# Mutating a helical minibinder against an ArsR/SmtB transcription factor

The target was an ArsR/SmtB family transcription factor from Pseudonocardiaceae. Its binding site was mostly helical, combining a broad hydrophobic surface with scattered charged residues and a few loop positions.

Target sequence: MHDAMLAPERAIMTGMDAMRDDLLNRTDVFKALSDPVRLDLLVRIAAVDEISCTDLVADADVTASTVSYHVKILKAAELVAVRKQGRNYHYAAKPAALIEIAALLNLLATTKPARRTKHAA

Starting binder, 70 residues: MKIKKIKKLTFKDLKQAAKAIKDFIKELNSSDSSEEGLKKLAAEASKTLILLLSNMEENKKEKKAKKKKR

Binder helix 1 lay across target residues including L23, F30, P36 and L39. Helix 2 followed the target's L98 to A109 stretch and reached its loop at V48 and D49. All structures and binding outcomes here came from computation, and none was measured. Each candidate was built on, and compared with, the best design so far, called the current lead.

Candidate 1. F24Y was disfavored by the calculation. In helix 1, F24 had sat among the target's L23, F30, L105 and L108. Tyrosine lost L23, and helix 2 gave up contacts with target M16, R20 and L105. The added hydroxyl may have been awkward to accommodate among these nonpolar side chains.

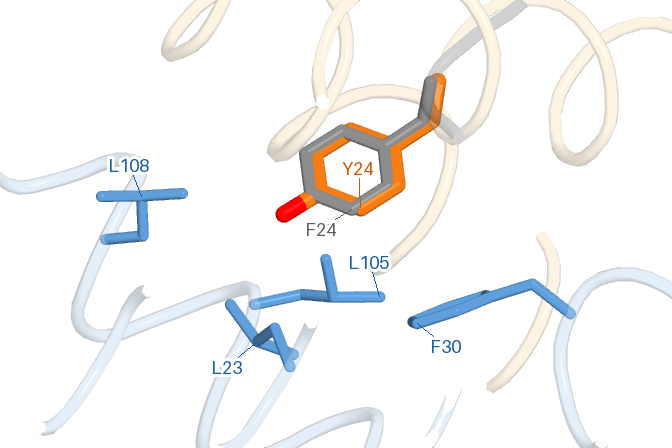
F24Y is shown with the old side chain gray, the new one orange, and target L23, F30, L105 and L108 blue. The close-ups each come from a single predicted structure, whose polar contacts are dashed; the text goes by what most predictions agree on, which may be fewer bonds.

Candidate 2. I25T + K39L left predicted affinity about the same. In helix 1, the smaller threonine kept target F30 but lost T27. In helix 2, leucine touched target L108 in place of M16 and A109, and could not make lysine's hydrogen bond to the T111 backbone. The contacts did not explain why these losses cost so little.

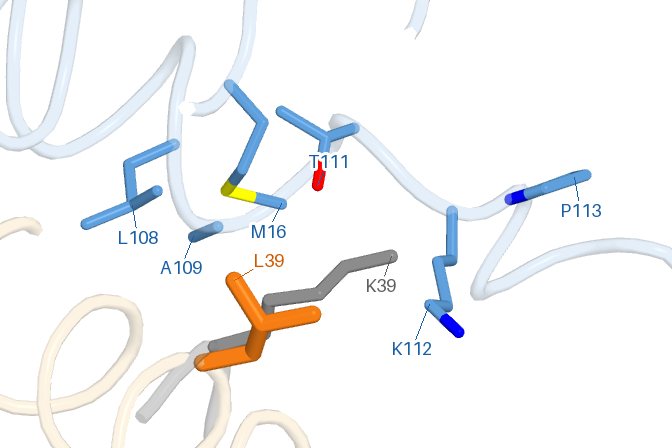
K39L is shown with target M16, L108, A109 and T111.

Candidate 3. I25L was expected to enhance affinity and became the current lead. Leucine kept isoleucine's contacts with target T27 and F30 and added K31, although binder F24 lost target L23. Moving the branch one carbon farther from the backbone probably improved the fit, and leucine also generally suits a helix better.

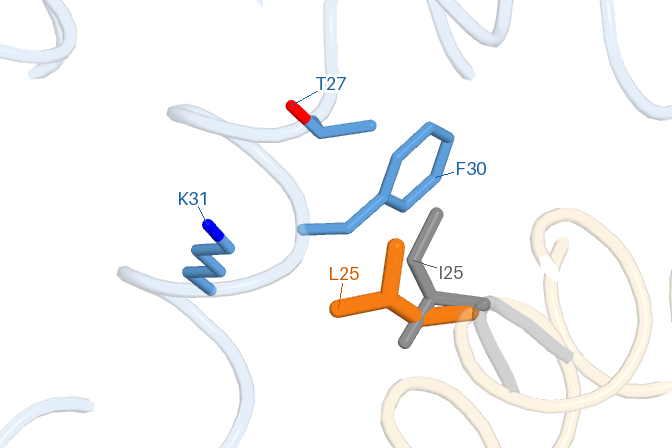
I25L is shown with target T27, F30 and K31.

Candidate 4. F24A + K63L made little difference to the calculation. Alanine only grazed target F30, where phenylalanine had rested against F30, L105 and L108. Late in helix 2, position 63 shifted from target V48 to D49. Binder L28 gained a contact with target F30, perhaps making up in part for the missing ring.

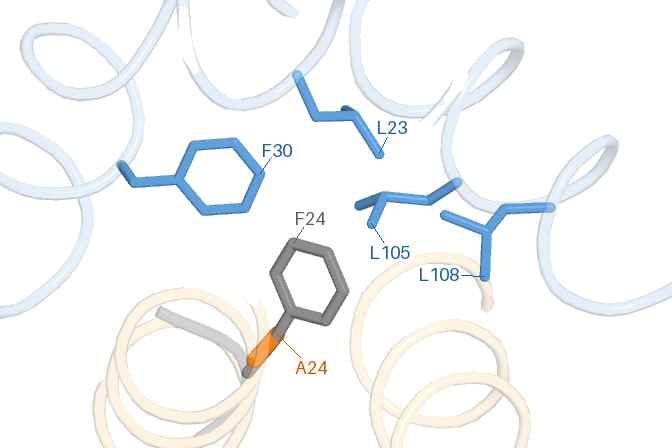
F24A is shown with target L23, F30, L105 and L108.

Candidate 5. I21M + A42W was expected to reduce affinity sharply. Methionine in helix 1 added target S34 to F30 and L33, while tryptophan in helix 2 added target L105 to L108 and A109. However, binder K22, F24 and L38 lost target S34, L105 and L108, respectively. The new side chains may have crowded their neighbors, though neither mutation was tested alone.

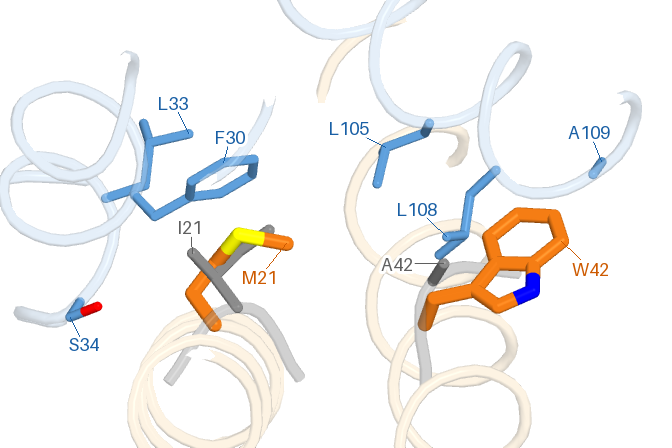
I21M + A42W is shown with target F30, L33, S34, L105, L108 and A109.

Candidate 6. With S33T + K39Q, predicted affinity held steady. In the binder's loop, threonine lost serine's hydrogen bond to target R20. Glutamine retained the links to target A109 and T111, touched M16 and added a hydrogen bond to the L108 backbone. Rearranging these polar contacts brought no net benefit.

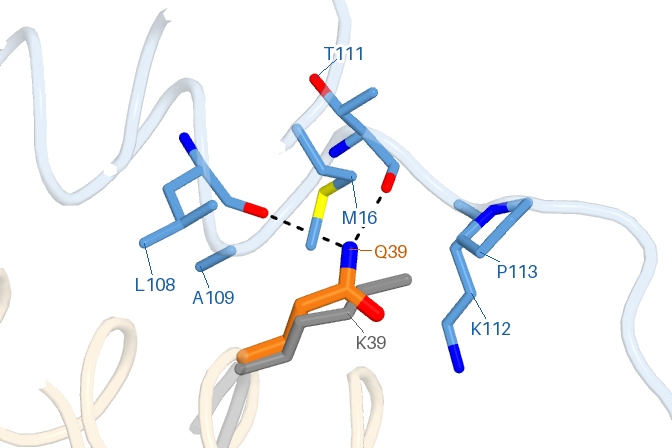
K39Q is shown with target M16, L108, A109 and T111.

Candidate 7. K63F was neither favored nor disfavored by the calculation. Phenylalanine leaned on target V48 just as lysine had, so the aromatic ring found no additional partner.

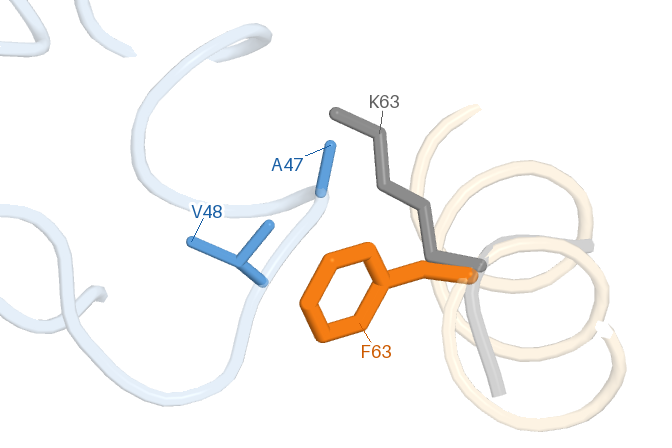
K63F is shown with target A47 and V48.

Candidate 8. E27Q had no appreciable effect on predicted affinity. This helix 1 position only brushed target R20 before and after, suggesting that its negative charge had contributed little. Binder K63 also lost target V48 without evident cost.

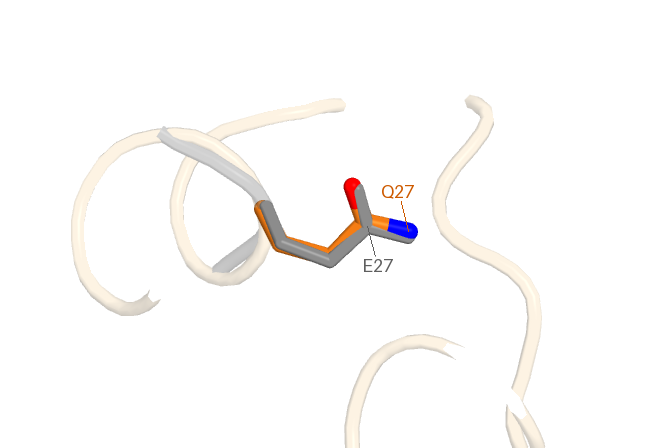
E27Q is shown with no target residue near enough to be drawn.

Candidate 9. The calculation favored L14Y + K60R, and both mutations joined I25L in the current lead. In helix 1, tyrosine preserved leucine's contacts with target P36, L39 and D40 and extended to V43. In helix 2, arginine kept the salt bridge to target D49, settled against A46 and A47, and formed hydrogen bonds to the A46 and V48 backbone. Its flat guanidinium group can donate several hydrogen bonds, which plausibly suited the carbonyls exposed where a helix ends. Either mutation, or both, could have produced the gain.

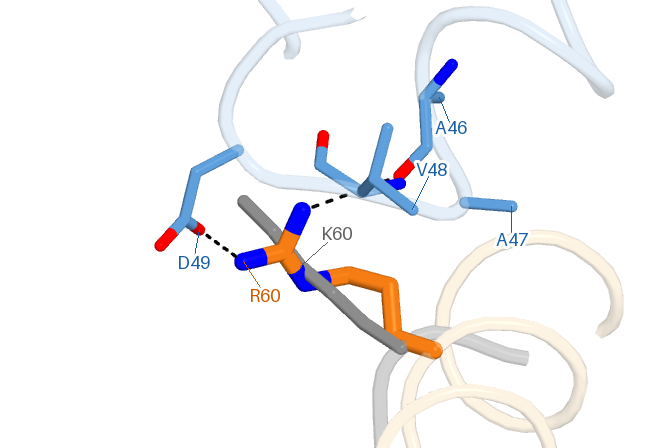
K60R is shown with target A46, A47, V48 and D49.

Candidate 10. A17I + E35D came out level with the current lead in the calculation. In helix 1, isoleucine reached target L39, which alanine had hardly touched, but binder L52 moved from that residue to target V43. Early in helix 2, aspartate kept target M16 and gained a salt bridge to R20. Such charge pairs compete with water, which may have limited the benefit.

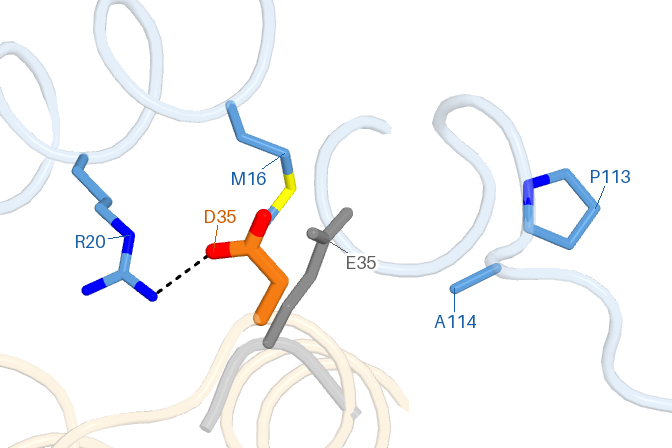
E35D is shown with target M16, R20, P113 and A114.

Candidate 11. A17I alone was expected to leave affinity essentially unchanged. Isoleucine again met target L39 while binder L52 lost it, so the larger side chain seemed to trade one hydrophobic contact for another.

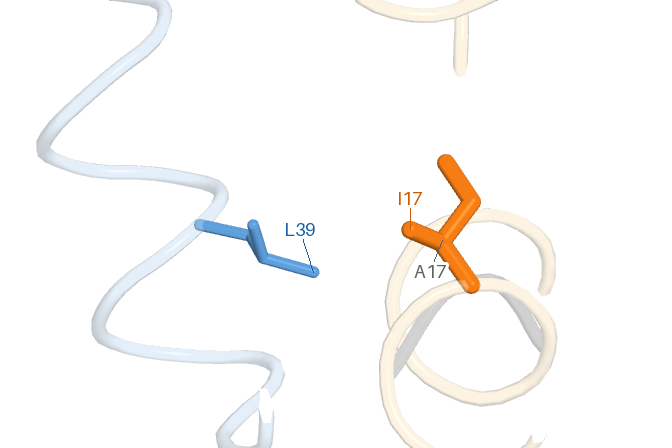
A17I is shown with target L39.

Candidate 12. K39Q + S46Q was neutral in the calculation. Binder Q39 again added a hydrogen bond to the target's L108 backbone. Midway along helix 2, Q46 stayed against target L105 and N106 but replaced serine's hydrogen bond to the A102 backbone with simple packing. That bond appeared dispensable in this combination.

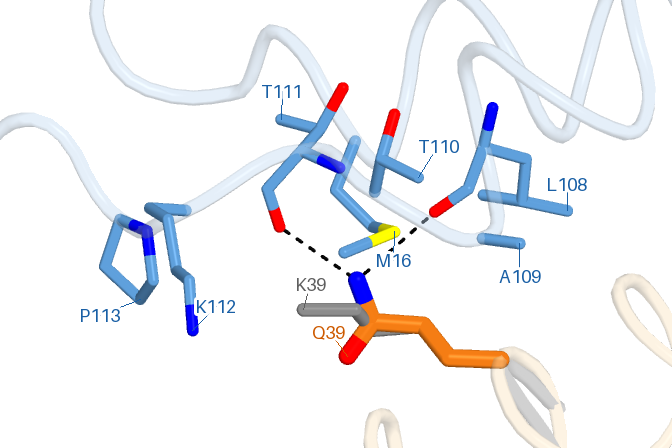
K39Q is shown beside target M16 and L108 through P113.

Candidate 13. E35D + S46Q was strongly disfavored by the calculation. The binder could not be placed reliably on the target, leaving no trustworthy contacts to explain the result. Each mutation had been tolerated with a different partner, a warning that tolerance need not transfer between combinations.

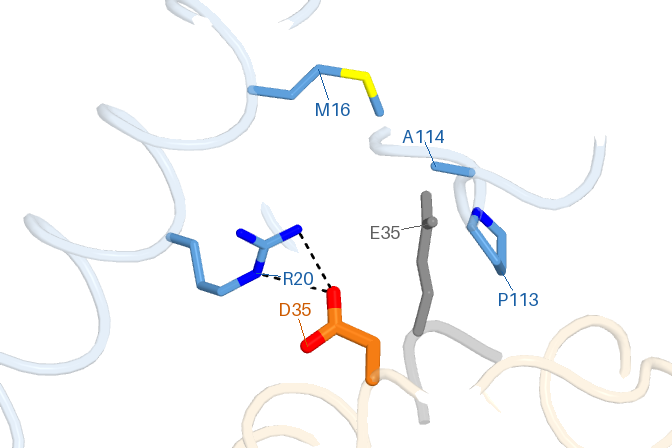
E35D is shown with target M16, R20, P113 and A114.

Candidate 14. K39Q by itself did not shift predicted affinity appreciably. Glutamine reproduced lysine's contacts with target M16, A109 and T111 and once more bonded to the L108 backbone. The extra hydrogen bond may merely have replaced one with water.

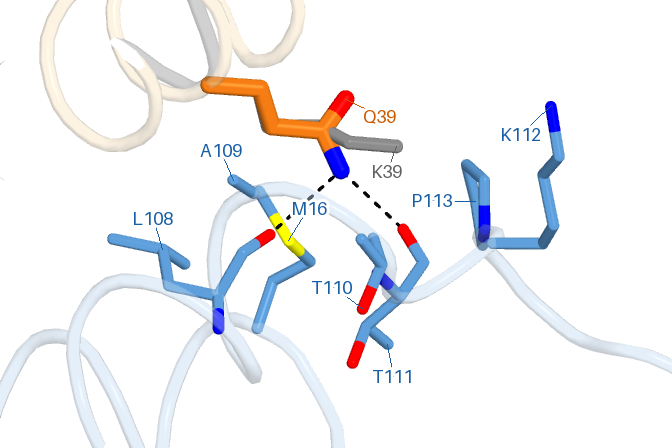
K39Q is shown near target M16, L108, A109 and T111.

Candidate 15. L28V + L38N was expected to reduce affinity greatly. Late in helix 1, valine kept target L24 but exchanged L23 for R20. In helix 2, asparagine scarcely reached target R20 and L108, both of which leucine had contacted, and binder S33 lost its hydrogen bond to that arginine. Shortening one leucine and making the other polar probably loosened a hydrophobic cluster, though their shares could not be separated.

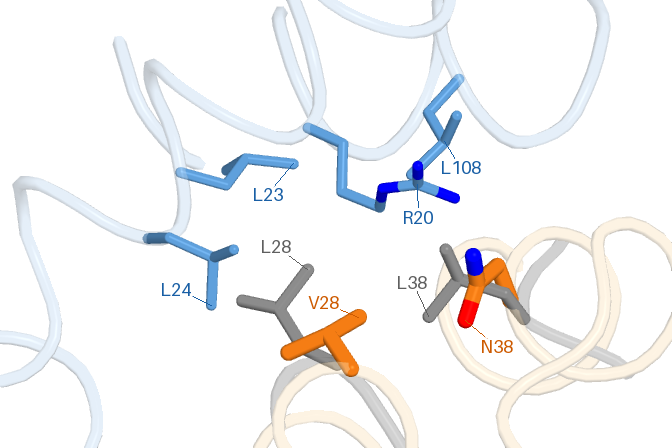
L28V + L38N is shown with target R20, L23, L24 and L108.

Candidate 16. F11K was predicted to bind about as well as the current lead. Phenylalanine in helix 1 had covered target P36 and V37, whereas lysine found no stable partner. That patch therefore seemed to contribute little.

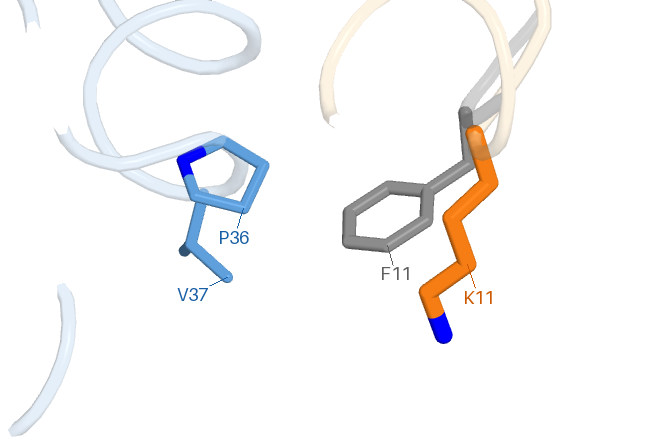
F11K is shown with target P36 and V37.

The best design overall was candidate 9, carrying L14Y + I25L + K60R. Its interface was confidently predicted, and the mutations together were expected to enhance affinity over the starting binder.

Final binder: MKIKKIKKLTFKDYKQAAKAIKDFLKELNSSDSSEEGLKKLAAEASKTLILLLSNMEENRKEKKAKKKKR

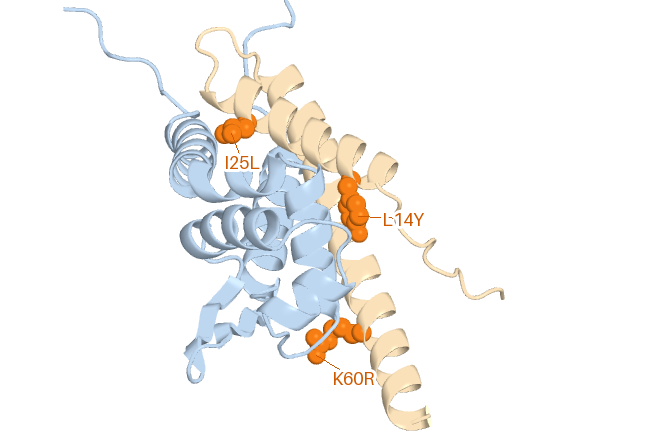
The final complex is shown with the target pale blue, the binder pale orange, and the side chains of L14Y + I25L + K60R as orange spheres.

The predictions favored two helices presenting a largely hydrophobic face to this target. The clearest single preference was leucine at binder position 25, against target T27, F30 and K31. Binder Y14 and R60 were favored as a pair, placing a ring near target V43 and a positively charged hydrogen bond donor beside A46 to D49. Binder L49, L53 and M56 supplied further nonpolar packing but were never varied.

The calculations also favored keeping the binder's L28 with L38, and I21 with the small A42. They argued against tyrosine at 24, shorter or polar replacements for the leucine pair, I21M + A42W, and E35D + S46Q. Binder positions 11, 17, 27, 39 and 63 tolerated the mutations tried, but added contacts there brought no predicted gain.